Q: What chemical problem does this site pose? The target is a response regulatory domain-containing protein from Hymenobacter, possibly just one domain of it, and the binder is a 74-residue minibinder.

Target sequence: MSQPVSLIRLALADDHVLFRKGLRALLSSFPNVEIVAEAGDGQELLELIDQLPTPPQVVLMDLQMPVLDGLQTTRLLRVQYPRVRVVIISMHDEPELIEQLVAEGAHGYLLKNASPEEMKLAIEAAAQDHAASLSLA

Starting binder: PMSKEELLRRLEEFKEEIREALRRGDEDEAERLLEDAYEFFKENANDDIPPESLVFGLGVDQEDYRAAQERRRR

Predicted starting complex, target first:
Amino acid sequence: MSQPVSLIRLALADDHVLFRKGLRALLSSFPNVEIVAEAGDGQELLELIDQLPTPPQVVLMDLQMPVLDGLQTTRLLRVQYPRVRVVIISMHDEPELIEQLVAEGAHGYLLKNASPEEMKLAIEAAAQDHAASLSLA
Amino acid sequence: PMSKEELLRRLEEFKEEIREALRRGDEDEAERLLEDAYEFFKENANDDIPPESLVFGLGVDQEDYRAAQERRRR
Repeated sequence: MSQPVSLIRLALADDHVLFRKGLRALLSSFPNVEIVAEAGDGQELLELIDQLPTPPQVVLMDLQMPVLDGLQTTRLLRVQYPRVRVVIISMHDEPELIEQLVAEGAHGYLLKNASPEEMKLAIEAAAQDHAASLSLA
Repeated sequence: PMSKEELLRRLEEFKEEIREALRRGDEDEAERLLEDAYEFFKENANDDIPPESLVFGLGVDQEDYRAAQERRRR
């Protein structure tokens, strides 16, 4: 058997059920990704992460969610789980918003129509940055 | 084994069925249709187009449909 690996523990948050189901199917096909939490809003995401024995390495997170949106959730993750890498996903390319997301602590940005390969590369880049943060401790 | 053209035609058919269900507000039917599409592509997709990629594409298309509908309300 080749190495089907769960090297990247990933959580995802998006309030659009059909997109989230499609995204889960895609991510499950990546041999180096394990989905450890799946939420419909930022508050649910934070609650699920609190329940995990170990936080995820990467969070894929939609900006526009009910209850607690992606920007506010990113701010709270930065405080509560500073090693978690956040990759924002969005329908639209908005340069001013990207600058704000980076300022708030996001570690990546994707369009929702990104190719499967672009998605994989962004997740792997965030996971690499997570590993690098551990060596700086 | 189904041709790439037939797979894409069936993908467009699933897209339209899901959009019709969403127009009616029938989210449960839309979810069932997505699962039906996954099972269809799992049995019929070839090595060039994995079923996971097709199901992801359906999810993206429905998100784009939602955004387009929101823009029209302006």

A: The binder has to cover a greasy helical surface while accommodating polar groups beside it. The target's Leu18, Phe19, Gly22, Leu23, Ala25 and Leu26 form the nonpolar stretch, flanked by Lys21 and by loops bearing His16, Met91 and Lys112. The binder meets them mainly with its second and third helices. Every structure and outcome here is computed, not measured.

Q: If I introduce Phe56Met into the binder, does predicted binding go down?

A: Yes, it drops sharply. Phe56, on the third helix, lies against the target's Phe19, Gly22, Leu23, Leu26 and Met119. With methionine, no reliable complex emerges. A flexible chain probably cannot fill that hollow as a broad ring does.

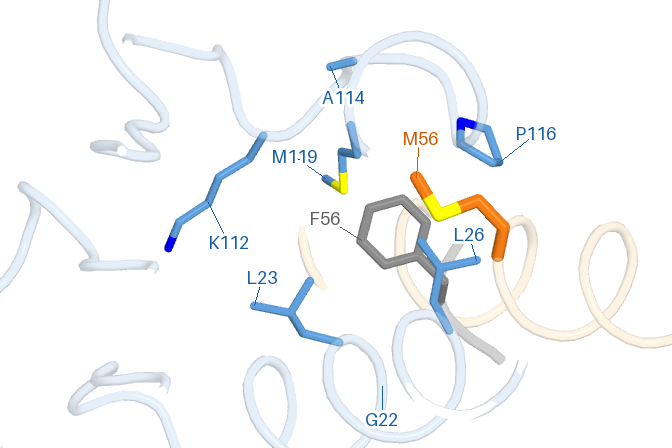
Phe56Met near the target's Leu23, Leu26 and Met119, with the old side chain gray, the new one orange and target residues blue. In every panel, a dashed line is a polar contact in that particular model; the description keeps to bonds found in a majority of the models.

Q: Is Glu31Asn a predicted improvement over the working design?

A: No, it is a long step backward. Glu31, on the binder's second helix, rests against the target's Val17, Leu18 and Lys21. Asparagine leaves the binding mode uncertain, perhaps because it is shorter and offers no negative charge near the lysine.

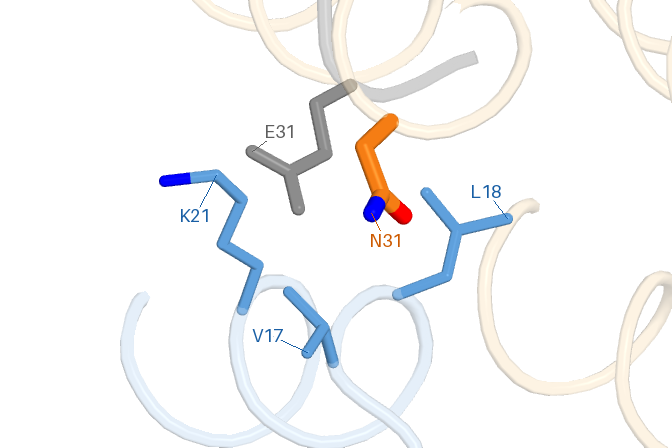
Glu31Asn beside the target's Val17, Leu18 and Lys21.

Q: With Glu63His/Ala67Lys, would the binder be expected to hold on more firmly?

A: No, much less firmly. On the third helix, Glu63 hydrogen-bonds to the target's His16, touches Met91 and forms a salt bridge with Lys112, while Ala67 only grazes Met91. The variant has no dependable placement. Losing the salt bridge is a plausible cause, but this round cannot separate the replacements.

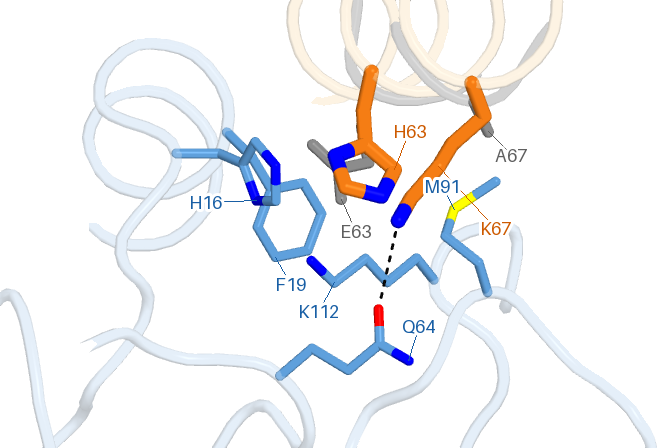
Glu63His/Ala67Lys with the target's His16, Met91 and Lys112.

Q: How does Gly59Glu alter the modelled interaction?

A: It is greatly diminished. The binder's Gly59, on the third helix, just brushes the target's Leu18 and Phe19. Glutamate would push bulk and charge toward those nonpolar side chains, which may be why no convincing complex forms.

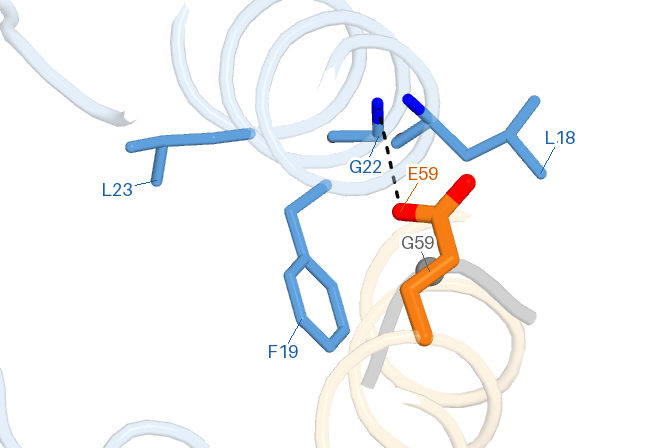
Gly59Glu facing the target's Leu18, Phe19 and Gly22.

Q: Does Glu63Arg lower predicted binding?

A: Yes, steeply, and the binder's position becomes uncertain. Arginine puts a positive charge where glutamate pairs with the target's Lys112, so attraction probably turns into repulsion.

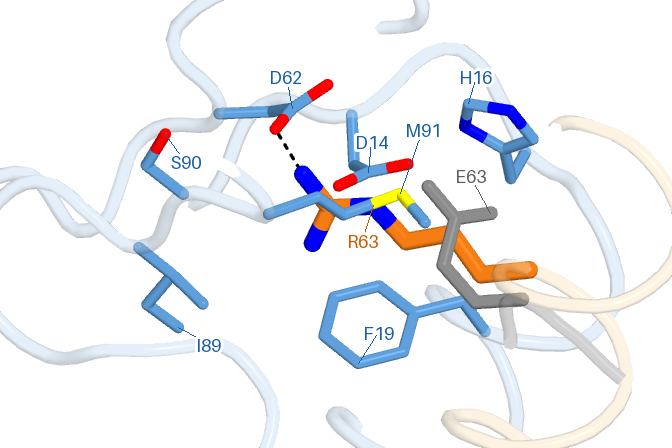
Glu63Arg among the target's Asp14, His16, Phe19 and Met91.

Q: Does Glu31Gln/Glu63His improve on the working design in the predictions?

A: No, it falls far behind, without a trustworthy arrangement. Glutamine keeps the binder's reach toward the target's Val17, Leu18 and Lys21 but drops the charge, and histidine removes the acidic partner of Lys112. Either could contribute.

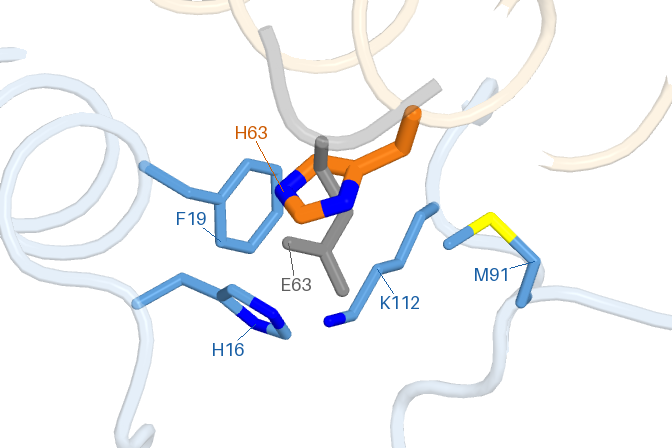
Glu63His, from this pair, near the target's His16, Met91 and Lys112.

Q: Would Gly59Asp give a firmer predicted hold?

A: No, a far weaker one, with no settled complex. Aspartate is shorter than glutamate, but it still brings a carboxylate toward the target's Leu18 and Phe19, where shedding water is probably costly.

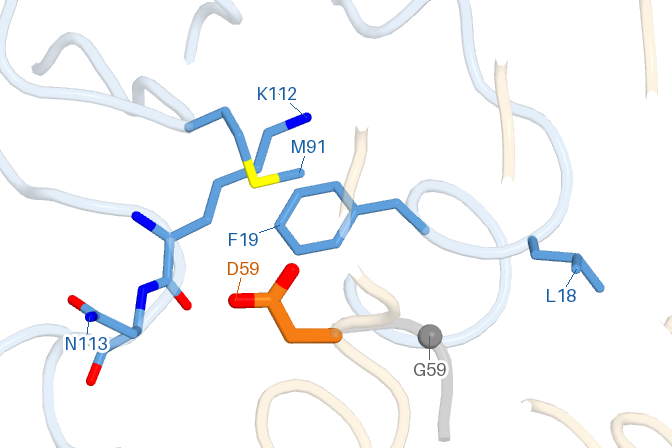
Gly59Asp near the target's Leu18, Phe19 and Lys112.

Q: What does Glu63His alone do to the computed interaction?

A: It weakens it severely, so this replacement is enough to lose a reliable complex without either earlier companion. Histidine can hydrogen-bond, but it cannot supply a negative charge to the target's Lys112. Together with the arginine result, that suggests the carboxylate matters.

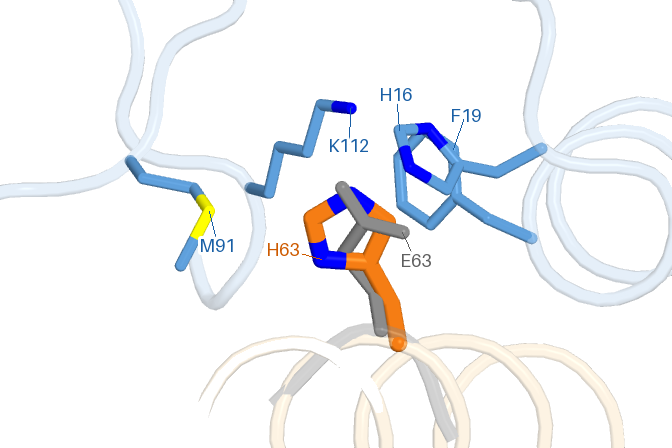
Glu63His alone beside the target's His16, Phe19 and Lys112.

Q: If I introduce Phe56Met/Asp64Glu, does predicted binding fall?

A: Yes, heavily, and the docking is again uncertain. The binder's Asp64, on the third helix, lies against the target's Met91. Lengthening it does not make up for losing the ring at 56, and its own effect stays hidden.

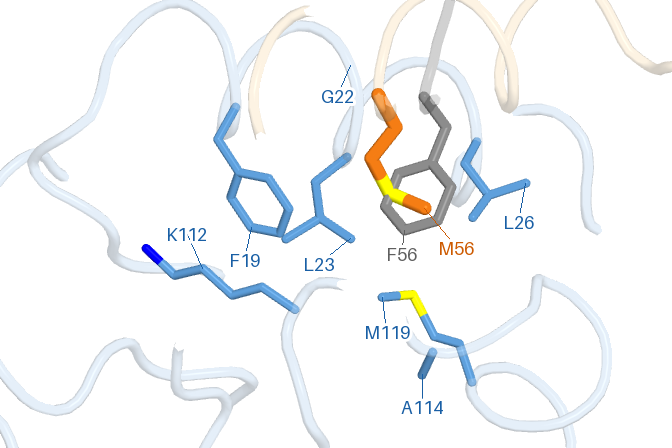
Phe56Met, from this pair, with the target's Phe19, Leu23, Leu26 and Met119.

Q: Is Ile18Arg/Val60Ile predicted to be an improvement?

A: No, it is a major setback. The binder's Ile18, on the first helix, scarcely reaches the target's Leu18, while Val60, on the third, sits against Phe19, Lys112 and Asn113. No credible complex remains. Arginine might disturb the binder's own packing, or isoleucine might crowd the target's loop.

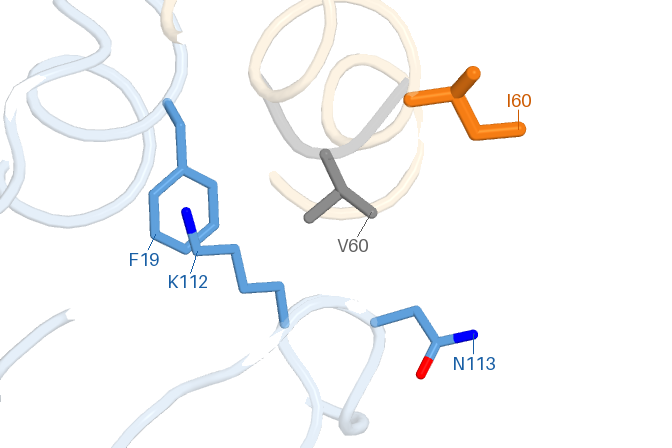
Val60Ile by the target's Phe19, Lys112 and Asn113, with the variant laid onto the earlier design's pose.

Q: Would Phe56Tyr be expected to grip the target more firmly?

A: Yes, more firmly, and it enters the working design. The ring keeps the target's Gly22, Leu23, Leu26 and Met119, trades Phe19 for Pro116, and now hydrogen-bonds to the backbone of Lys112 and Ala114. The hydroxyl appears to anchor the ring to polar atoms at the hollow's edge. Elsewhere, the binder's Glu63 picks up Phe19, and Asp64 eases away from Met91.

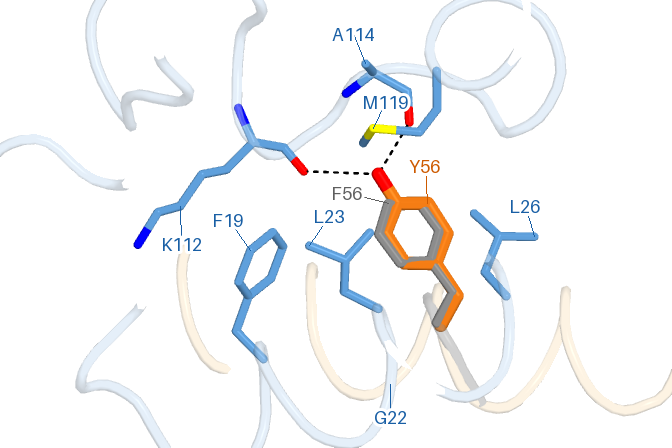
Phe56Tyr with the target's Leu23, Lys112, Ala114 and Met119.

Q: How does Val55Leu change the predicted interaction?

A: It is much diminished. In the working design, Val55 on the third helix only skims the target's Gly22 and Ala25, and leucine yields no dependable complex. Such small residues let the helices approach closely, so a longer side chain may wedge them apart.

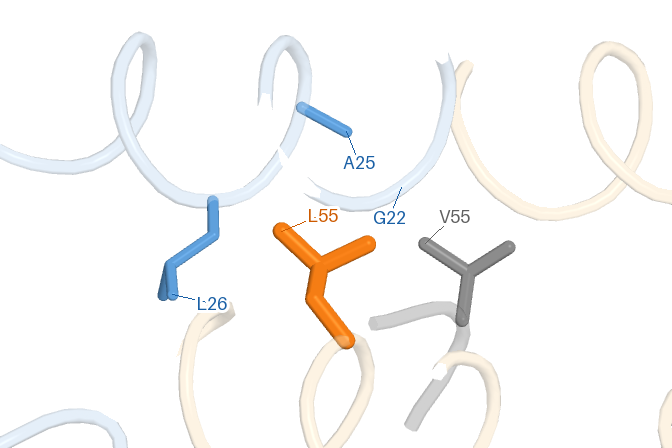
Val55Leu opposite the target's Gly22, Ala25 and Leu26.

Q: Does computed binding go down with Leu34His/Tyr56Phe?

A: Yes, a long way. Leu34, on the binder's second helix, contacts the target's Leu18 and Lys21, whereas histidine keeps only Leu18. Phenylalanine at 56 regains Phe19 but gives up Gly22, Pro116 and the backbone hydrogen bonds. That undoes the earlier gain, and a polar ring at 34 probably adds to the loss.

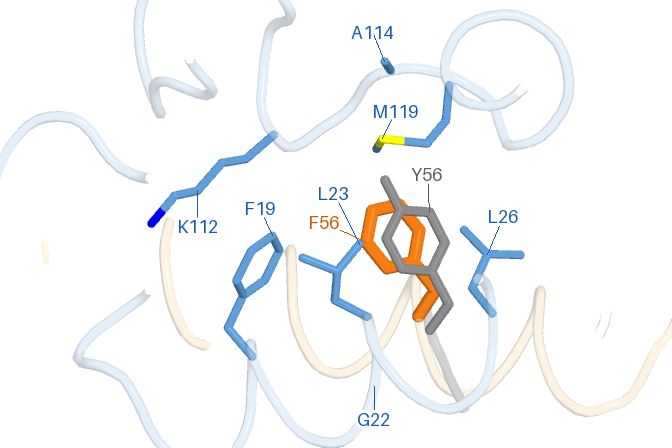
Tyr56Phe, from this pair, near the target's Phe19, Lys112 and Ala114.

Q: Is Tyr56Leu a modelled improvement over the working design?

A: No, it is far worse, with no clear binding mode. Leucine has neither the flat ring for the target's hollow nor the hydroxyl for its backbone. As with methionine, being hydrophobic seems insufficient.

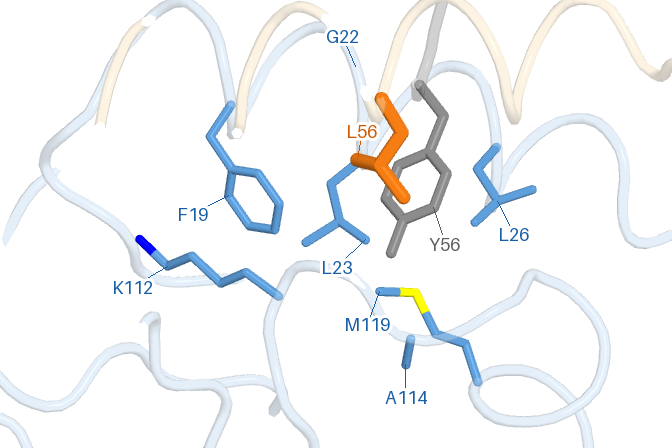
Tyr56Leu amid the target's Phe19, Leu23, Leu26 and Met119.

Q: With Ser53Tyr, would the predicted hold be firmer?

A: Yes, firmer, and the replacement is carried forward. Ser53, on the binder's third helix, hardly reaches the target's Leu26 and Pro116, while tyrosine settles against both. It probably helps by covering nonpolar surface next to Tyr56.

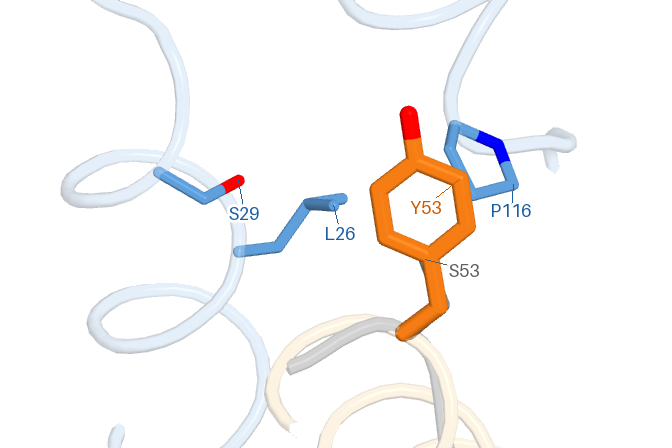
Ser53Tyr beside the target's Leu26, Ser29 and Pro116.

Q: What effect does Gly59Ala have on the modelled interaction?

A: It leaves it essentially unaltered, so glycine stays. The new methyl group meets the target's Phe19, while the binder's Tyr56 loses touch with Gly22, and these may cancel. A small neutral side chain evidently fits where the acids do not.

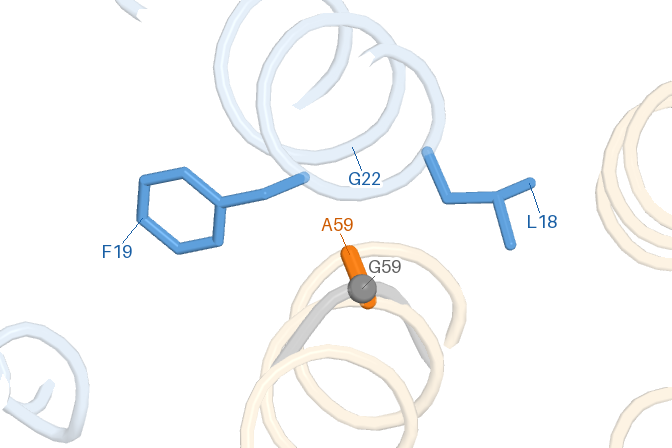
Gly59Ala next to the target's Leu18, Phe19 and Gly22.

Q: If I introduce Tyr65Ala, does predicted binding drop?

A: No, it holds steady, and the working design keeps its tyrosine. Although position 65 is on the binder's third helix, neither side chain makes lasting contact with the target, which probably explains the indifference.

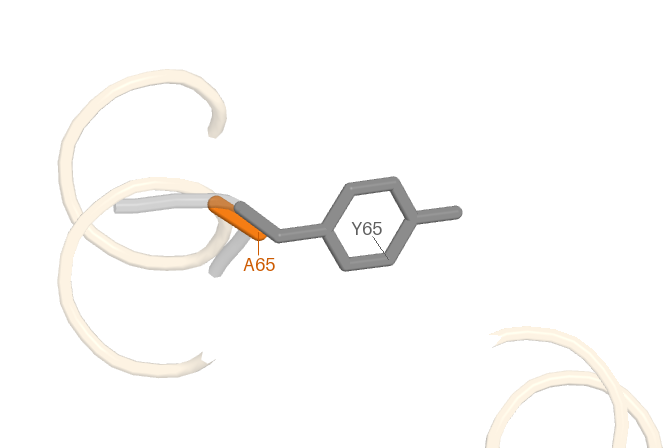
Tyr65Ala, with no target residue close enough to be drawn.

Q: Is Ala30Phe/Glu63Arg an improvement in the predictions?

A: No, it is a large step back, and no reliable complex appears. Ala30, on the binder's second helix, only grazes the target's Leu18. Glu63 lies near the like-charged Asp14, which might seem to invite arginine, but the swap again sacrifices the Lys112 salt bridge. Since arginine alone is already damaging, little can be said about phenylalanine.

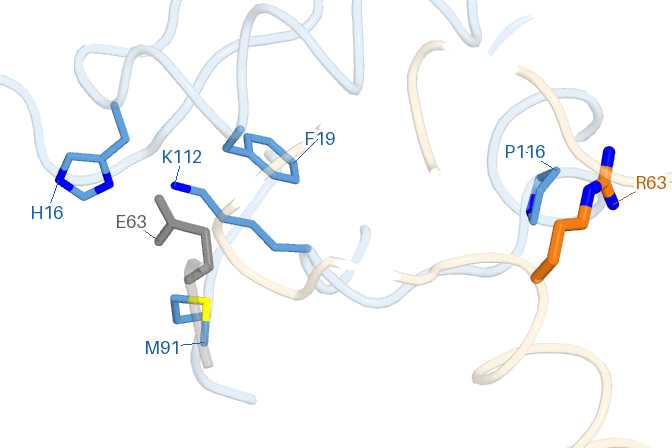
Glu63Arg near the target's His16, Met91 and Lys112, with the variant laid onto the earlier design's pose.

Q: Would Leu34Phe/Asp64Asn be expected to hold the target more firmly?

A: Yes, more firmly, and both replacements are kept. Phenylalanine retains the target's Leu18 and Lys21 and also reaches Gly22. Asparagine, like aspartate, only brushes Met91. The contacts point toward the larger ring, but removing a charge could also help, and neither replacement appears alone.

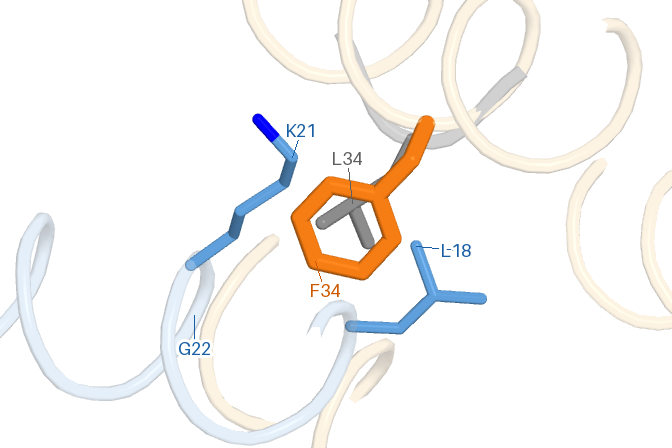
Leu34Phe, from this pair, against the target's Leu18, Lys21 and Gly22.

Q: Which design is best overall?

A: The one carrying Leu34Phe/Ser53Tyr/Phe56Tyr/Asp64Asn. It is predicted to bind far better than the starting design, with a confidently modelled interface.

Final binder: PMSKEELLRRLEEFKEEIREALRRGDEDEAERLFEDAYEFFKENANDDIPPEYLVYGLGVDQENYRAAQERRRR

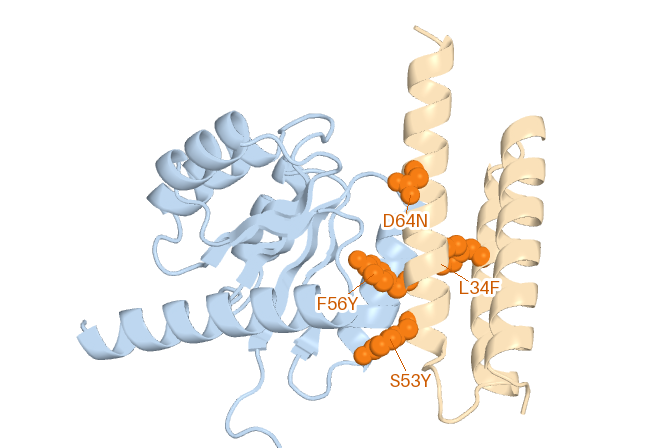
The whole final complex, with the target pale blue, the binder pale orange and the side chains that differ from the start as orange spheres.

Q: So what does this target want from a binder?

A: The predictions favor an aromatic ring at binder position 56, preferably tyrosine, which fills the hollow by the target's Leu23, Leu26 and Met119 and hydrogen-bonds to the loop backbone. They favor another tyrosine at 53, over Leu26 and Pro116, and glutamate at 63, paired with His16 and Lys112.

On the binder's second helix, they favor keeping Glu31 and having a nonpolar residue at 34, over the target's Leu18 and Lys21. Phenylalanine's advantage there is known only alongside Asn64. Around this core, the binder's Glu35 forms a salt bridge with Lys21, Tyr38 and Glu52 meet Ala25, Val60 meets Asn113, Gln62 meets Leu18, and Arg66 meets His16.

Close approaches seem to need compact side chains: valine at binder position 55, and glycine or alanine at 59. The predictions argue against leucine at 55, acids at 59, methionine or leucine at 56, asparagine at 31, and histidine or arginine at 63.